# Shaping a minibinder against a DUF3617 family protein

The target, a DUF3617 family protein from Vibrionaceae: MTGLINKSVFTALILTSSHLHADSYDFKSGLWENSSTVEIIEIDAPPEVEKMMRSTFKKRMETETECYKSFASFLELDADQEFECKREIKRISASKVELEESCTGTDLTSKTVGEINLNGKTSTSTSTSEFETTFSDVLIKIKLKVVANGKYIGACN

The starting binder, 63 residues long: MFSFMRKKVRNFLKRLIDGLIDFLEEELEELEENGVDPDSPVVKALKFMIEKLKNRRRRFFKD

A model of the two together, with the target as the first chain:
């Protein structure tokens, strides 16, 4: 009784522990095709500056591929030498992650709030970023929205 | 993904600053074509603003 029961309990605990560390997000690692659009939500600037900024805007969808070897790389943010950033990444569920990030540079600050929704081989993501700067004693604020979609297209090679 | 979205925002901001610089340079060129004194306050102010924007562009958006 003792030896057999002890081996069975030990084996079950090992298997349970290994299973608990398995796939914690609804995300398939591999090669993904990402697309995005950027949109101006708000400009708080002198009228002539706002007009010029809006006149240079063209809404376009941009597409790139990227290899994600893990979900951690899907969430990864590159270091930015020009800014000091504080970020918080919050798991809402296996299918949803939220981000908050505040960055400070010499004469530019930003605040970003975003989310990623996962559905295995697809993802939809949004973020809103607010930038604030002072130029010639004029305060300029710009609020941008990014909508991004991703889909798994194969293994990384 | 967040790196991808941040890159798109950064490229968008780069285009906005380049557009503003181009606008101010066009205004400066128009003043010069109309014979405005190159030492006048308005021409000096435009040149100063353009240089400040170019310095910020170089600092924040390395190519």
């Amino acid at each position: 009784m003792t030896g057999l029961i002890n081996k069975s309990v030990f084996t079950a605990l090992i298997l349970t522990s290994s299973h608990l560390h398995a796939d914690s997000y609804d995300f398939k690692s591999g090669l993904w095709e990402n697309s995005s659009t950027v949109e101006i939500i708000e400009i708080d600037a002198p009228p002539e500056v706002e007009k010029m900024m809006r006149s240079t805007f063209k809404k376009r969808m941009e597409t790139e591929t990227e290899c994600y070897k893990s979900f951690a790389s899907f969430l990864e943010l590159d270091a930015d030498q020009e800014f000091e950033c504080k970020r918080e990444i919050k798991r809402i569920s296996a299918s949803k992650v939220e981000l908050e990030e505040s960055c400070t540079g010499t004469d530019l600050t930003s605040k970003t709030v975003g989310e990623i929704n996962l559905n295995g081989k697809t993802s939809t993501s949004t973020s809103t970023s607010e930038f604030e700067t002072t130029f010639s004693d004029v305060l300029i604020k710009i609020k941008l929205k990014v909508v991004a979609n991703g889909k798994y297209i194969g293994a990384c090679n | 993904m967040f790196s991808f979205m941040r890159k798109k925002v950064r490229n968008f901001l780069k285009r906005l600053i380049d557009g503003l610089i181009d606008f101010l340079e066009e205004e400066l060129e128009e003043l010069e074509e109309n014979g405005v004194d190159p030492d006048s306050p308005v021409v000096k102010a435009l040149k100063f603003m353009i240089e400040k924007l170019k310095n910020r562009r170089r600092r924040f958006f390395k190519d």

The site is a face of the target's strands, bordered by helices and loops. The binder's first helix runs past target Leu75, Ile116 and Phe131 toward Met53, and its second meets the loops carrying target Asp107 and Phe135. All structures and binding effects here are computed, and none is measured. Each trial modifies the incumbent, the best design so far.

## 1. Leu16Ile

Binder Leu16, in the first helix, rests against target Met53. What happens when its branch point moves?

Prediction: The modelled interface is essentially unchanged, and the incumbent stays. Isoleucine also meets Met53, so the two isomers probably do the same job.

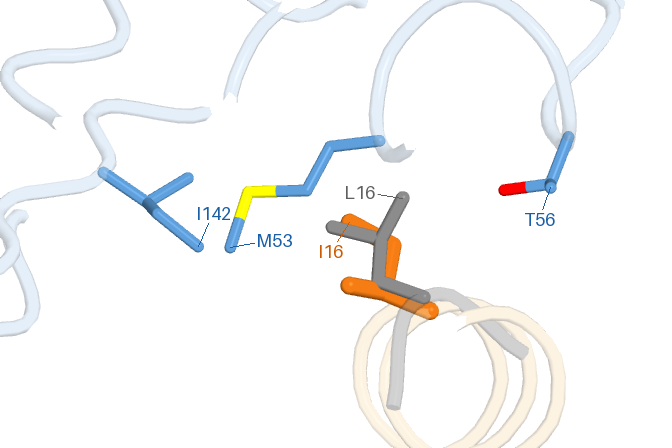
Leu16Ile near target Met53, Thr56 and Ile142, with the old side chain gray, the new one orange and target residues blue. Throughout, dashed lines are the polar contacts of just the one model drawn; the text follows the consensus of the predictions, so the two can differ.

## 2. Phe2Leu

Binder Phe2 sits among target Leu75, Leu77, Leu99 and Ile116. How does an aliphatic side chain compare with the ring?

Prediction: The effect is positive, and this design becomes the incumbent. Leucine keeps those partners and adds a backbone hydrogen bond to target Phe74. Its smaller shape may let the helix tip settle better into the hydrophobic pocket.

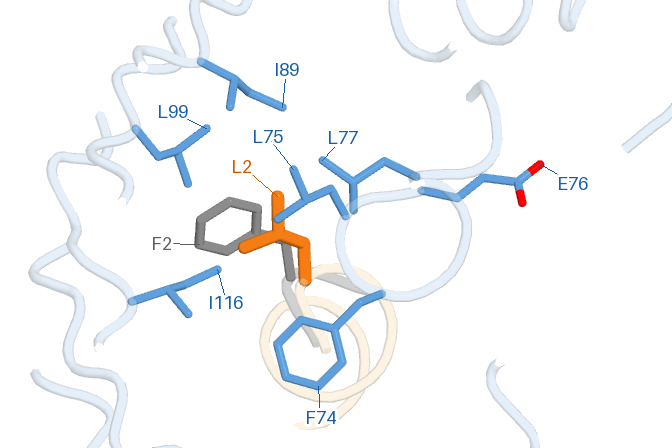
Phe2Leu among target Phe74, Leu75, Leu77, Leu99 and Ile116.

## 3. Phe4His/Arg6Glu/Arg15Phe

Binder Phe4 covers target Asn34, Ser35, Ser36 and Glu64. Binder Arg6 forms a salt bridge with target Glu101, and binder Arg15 forms one with target Glu62. What follows from changing all three?

Prediction: The modelled interface deteriorates sharply, leaving no reliable binding arrangement. Reversing the charge beside Glu101 is a plausible cause, but the replacements cannot be judged separately.

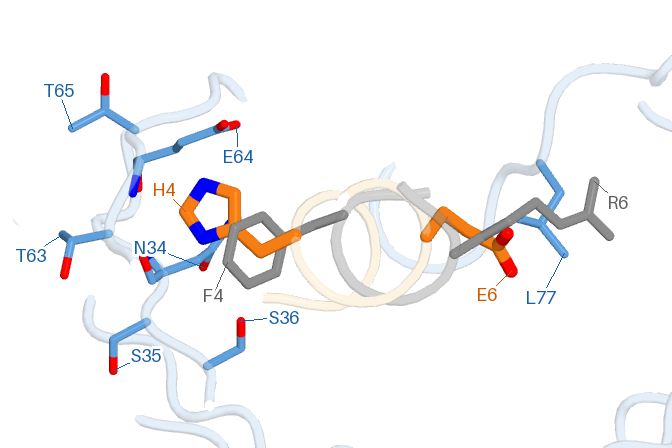
Arg6Glu and Phe4His, with the variant laid onto the earlier design's pose, near target Asn34, Ser36, Glu64 and Leu77.

## 4. Arg15Asp

Besides pairing with target Glu62, binder Arg15 touches target Phe57 and lies near the similarly charged target Arg60. What does a charge reversal do here?

Prediction: There is no appreciable effect, and the incumbent stands. Aspartate pairs with Arg60, apparently trading one salt bridge for another.

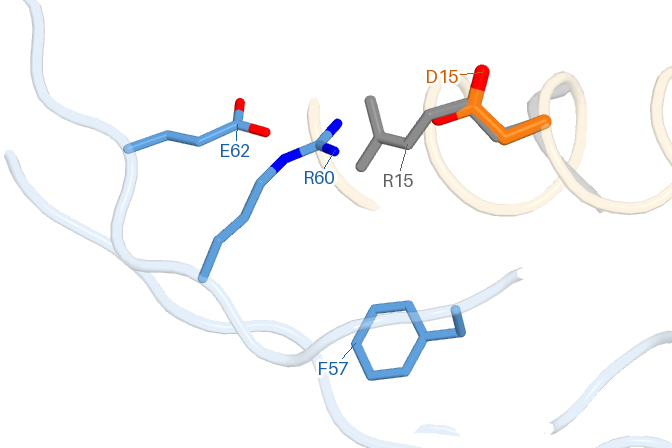
Arg15Asp beside target Phe57, Arg60 and Glu62.

## 5. Arg15Val

What if the same binder arginine, between target Glu62 and Arg60, gives way to an uncharged residue?

Prediction: The variant is about as likely to bind, by the model, and is not adopted. Valine only grazes target Thr56, suggesting that arginine's attraction and repulsion roughly cancel.

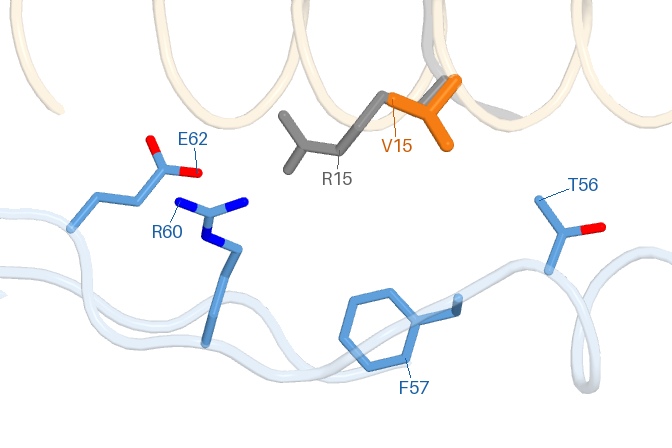
Arg15Val near target Thr56, Phe57, Arg60 and Glu62.

## 6. Leu2Ser/Arg10Ile/Arg59Val

Binder Leu2 occupies the hydrophobic pocket, and binder Arg10 pairs with target Asp80. On the second helix, Arg59 touches target Glu82 and Thr106. How do these replacements fare together?

Prediction: The effect is strongly negative, and the model cannot place the binder with confidence. Serine probably leaves the pocket underfilled, though removing arginines beside acidic residues could also contribute.

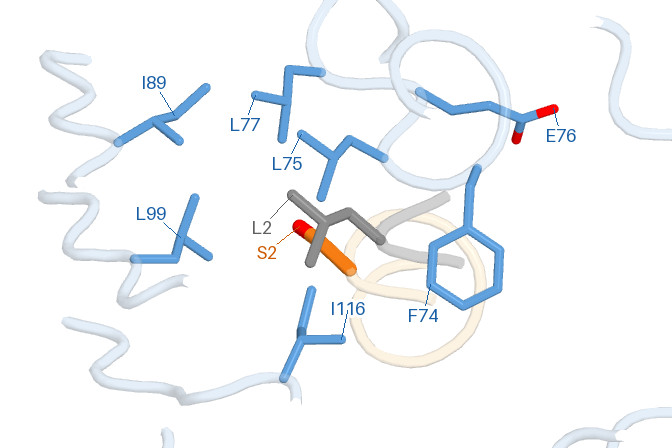
Leu2Ser amid target Leu75, Leu77, Leu99 and Ile116.

## 7. Arg6Ser

Binder Arg6 lies against target Leu77, hydrogen bonds to the backbone of Asp78 and pairs with Glu101, close to the target's positive Arg87. What does a short, neutral side chain do here?

Prediction: The variant is far less likely to bind, by the model, and has no dependable pose. Serine presumably lacks the reach and charge to tie these partners together.

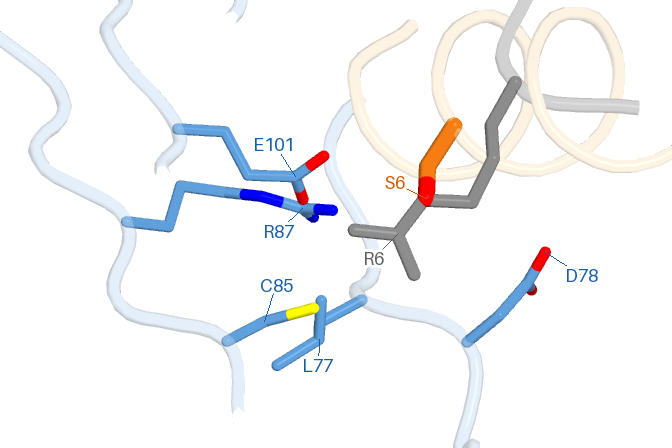
Arg6Ser near target Leu77, Asp78, Arg87 and Glu101.

## 8. Leu2Ile/Arg10Thr/Leu53Lys

Binder Leu2 contacts the pocket around target Leu99, binder Arg10 pairs with target Asp80, and binder Leu53 leans on target Phe135. What is their combined replacement worth?

Prediction: A large deterioration leaves the modelled interface unresolved. Altered pocket fit, a missing salt bridge or a new charge against Phe135 could each be responsible.

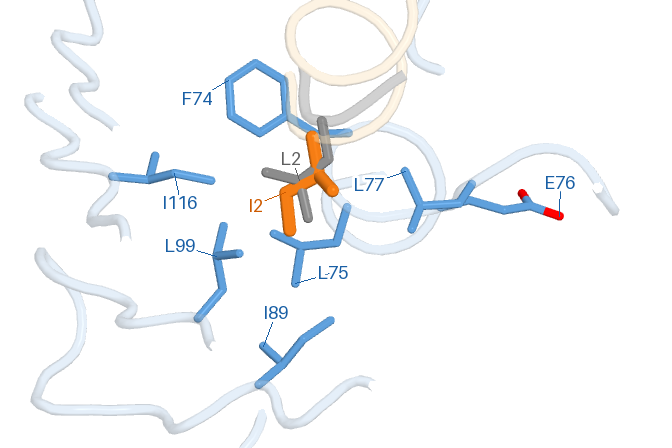
Leu2Ile surrounded by target Leu75, Leu77, Leu99 and Ile116.

## 9. Phe4Asn

The ring of binder Phe4 lies across target Asn34, Ser35, Ser36 and Glu64, all polar. How does an amide compare?

Prediction: The effect is heavily negative, with no trustworthy pose. Even a polar stretch of strand offers surface to cover, and a broad ring probably does that better than asparagine.

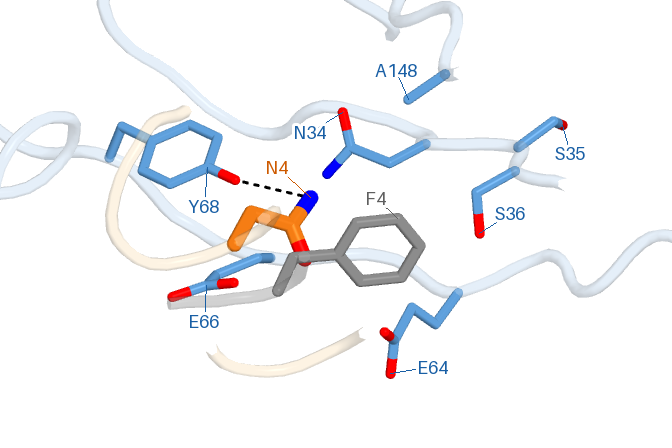
Phe4Asn over target Asn34, Ser35, Ser36 and Glu64.

## 10. Arg56Ile

Binder Arg56, in the second helix, touches target Asp107 and Phe135 and hydrogen bonds to Thr133 and the backbone of Thr134. What comes of making it nonpolar?

Prediction: The modelled interface improves, giving a new incumbent. Isoleucine retains the Asp107 and Phe135 contacts without the hydrogen bonds, while binder Leu16 reaches target Ile142 and binder Leu20 reaches target Met53. A compact hydrophobic group may suit Phe135 and let the helices seat better.

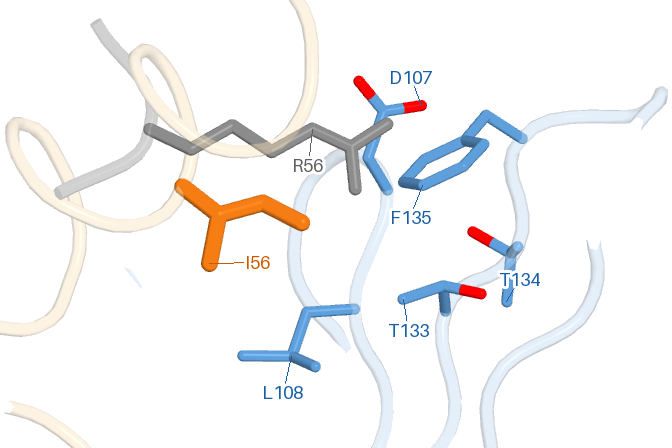
Arg56Ile near target Asp107, Thr133, Thr134 and Phe135.

## 11. Arg15Asp/Phe60Tyr

Binder Arg15 now touches target Phe57, near target Arg60, without its bridge to Glu62. Binder Phe60 nestles against target Glu82, Phe83, Gly105, Thr106 and Leu108. What do an acid and an added hydroxyl bring?

Prediction: The pair has a positive effect and is carried forward. Aspartate bridges to target Arg60, while tyrosine hydrogen bonds to target Asp107 and the backbone of Thr106 and Asp107. Arg15Asp was neutral earlier, which hints at tyrosine, but the background has changed and neither is isolated here.

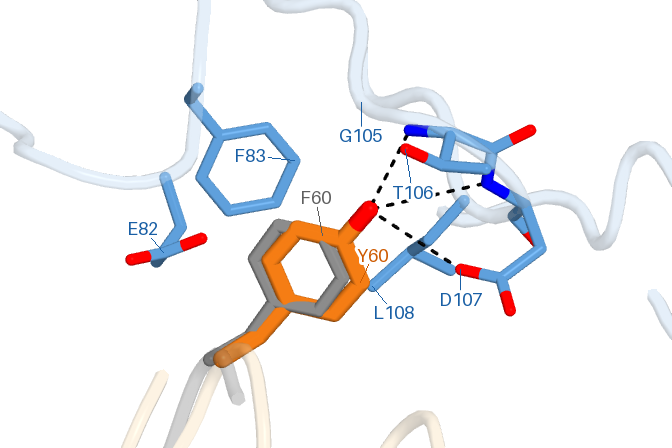
Phe60Tyr against target Phe83, Gly105, Thr106, Asp107 and Leu108.

## 12. Val9Phe/Lys52Gln/Tyr60Ile

Binder Val9 meets target Phe131 and Val146, binder Lys52 touches target Phe135, and binder Tyr60 bonds to the loop around target Thr106. How does this redistribution of bulk play out?

Prediction: The design is much less likely to bind, by the model, and its placement is uncertain. Crowding at position 9 and losing tyrosine's ring and hydroxyl are both possible, unseparated causes.

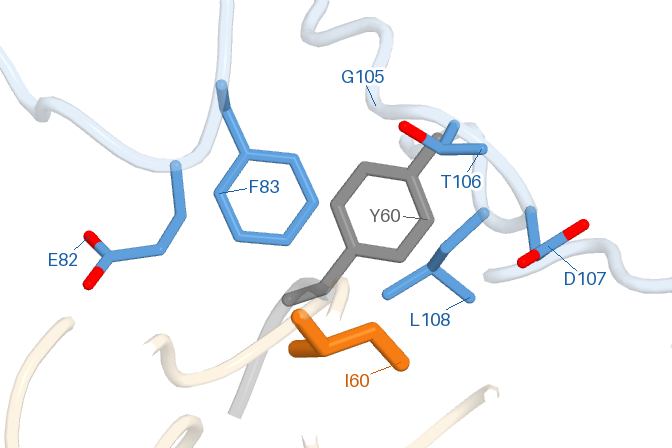
Tyr60Ile beside target Glu82, Phe83, Thr106 and Asp107.

## 13. Leu16Met/Gly19Ala/Arg59Met

Binder Leu16 touches target Met53 and Phe57, while binder Gly19 scarcely reaches target Met52 and Phe57. Binder Arg59 bonds to target Thr106 and Asp107. What do two methionines and an alanine do?

Prediction: Together they improve the modelled interface, and the variant becomes the incumbent. Binder Met16 extends its contacts to target Ile40 and Ile142, and Ala19 rests on target Phe57. Binder Met59 only brushes target Glu82, and Tyr60 loses its hydrogen bonds to target Asp107. Fuller hydrophobic packing and alanine's preference for helices may outweigh the polar losses.

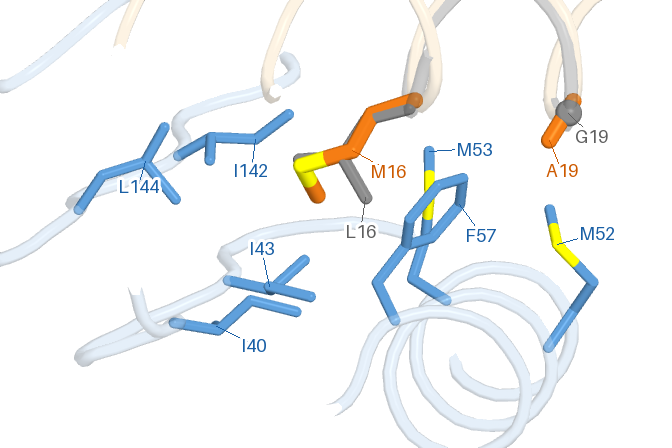
Leu16Met and Gly19Ala near target Ile40, Met53, Phe57 and Ile142.

## 14. Leu2Val/Asp15His

Binder Leu2 reaches target Leu75, Leu77, Leu99 and Ile116, and binder Asp15 pairs with target Arg60. How do valine and histidine compare?

Prediction: The effect is negative. Valine falls short of Leu99 and Ile116, and histidine touches target Phe57 without forming the salt bridge. Given the earlier tolerance at position 15, the underfilled pocket is the likelier cause, though this is not isolated.

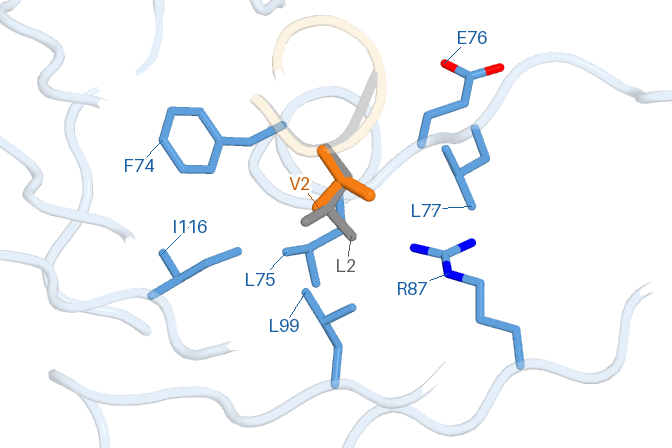
Leu2Val with target Leu75, Leu77, Leu99 and Ile116.

## 15. Met1Asn/Arg6Pro/Lys7Pro

Binder Met1 touches target Asn34 and Phe74, with backbone hydrogen bonds to Phe74 and Tyr68. Binder Arg6 now pairs with target Asp80 and Glu101, and binder Lys7 with target Glu64. What happens when this end is rebuilt?

Prediction: The modelled interface deteriorates and the binder shifts. None of the new residues holds a stable contact, and binder Leu2 leaves target Phe74, Leu75 and Leu77. Consecutive prolines probably distort the helix, besides removing its salt bridges here.

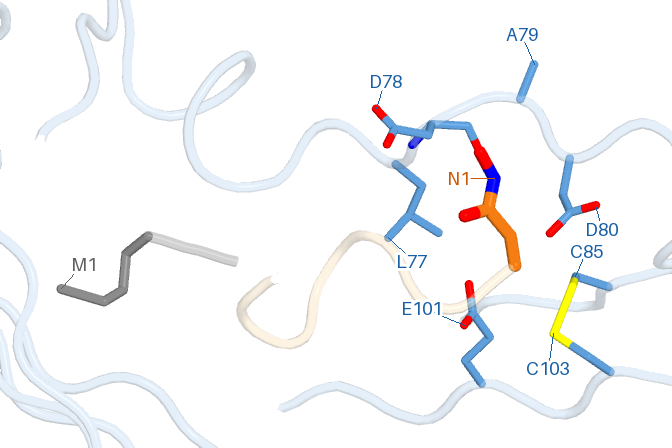
Met1Asn, with the old binder laid onto the new pose, near target Leu77, Asp78, Asp80 and Glu101.

## 16. Arg6Pro

Binder Arg6 links target Leu77, Asp78, Asp80 and Glu101. What does proline do on its own?

Prediction: Binding is less likely, by the model, so the incumbent remains. Proline makes only glancing contact with Leu77. The pose moves, bringing binder Leu2 onto target Phe83 and Phe131 and costing binder Met1 its backbone hydrogen bonds. Like serine, proline lacks the length and charge that seem to anchor this region.

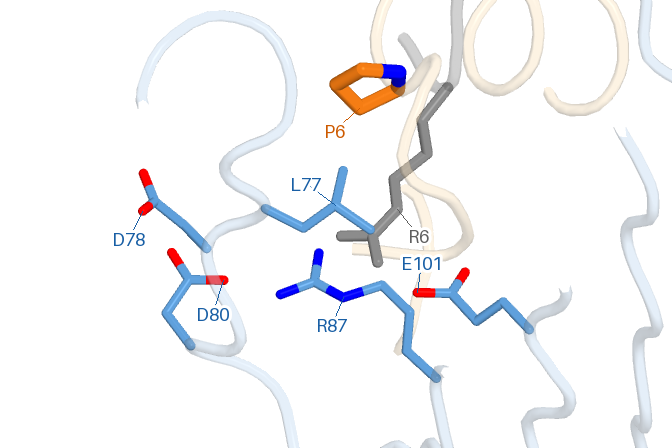
Arg6Pro near target Leu77, Asp78, Asp80 and Glu101.

## What the target wants

The best design comes from trial 13 and carries Phe2Leu/Arg15Asp/Leu16Met/Gly19Ala/Arg56Ile/Arg59Met/Phe60Tyr. It is predicted to be far better than the start, with a confidently modelled interface.

Its sequence: MLSFMRKKVRNFLKDMIDALIDFLEEELEELEENGVDPDSPVVKALKFMIEKLKNIRRMYFKD

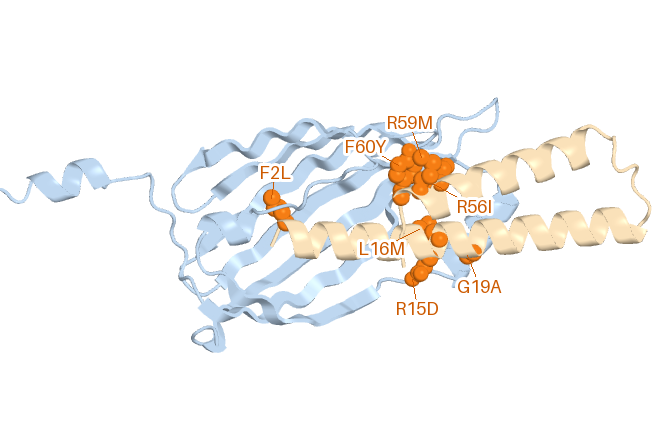
The final complex, with the target pale blue, the binder pale orange and side chains that differ from the start as orange spheres.

The predictions favor a binder anchored at the start of its first helix: leucine at position 2 in the pocket around target Leu99, phenylalanine at 4 across the polar strand, and arginine at 6 reaching target Glu101. Farther along, they favor hydrophobic coverage of target Met53 and Phe57, with methionine at binder position 16 and alanine at 19 supported only as part of a group. Position 15 tolerates several chemistries.

On the second helix, the model prefers isoleucine at 56 against target Phe135 and, less certainly, tyrosine at 60 beside target Thr106. It disfavors a small polar residue at 4 and serine or proline at 6. Combined replacements also caution against shrinking Leu2, removing Arg10 or giving up the aromatic ring at binder position 60.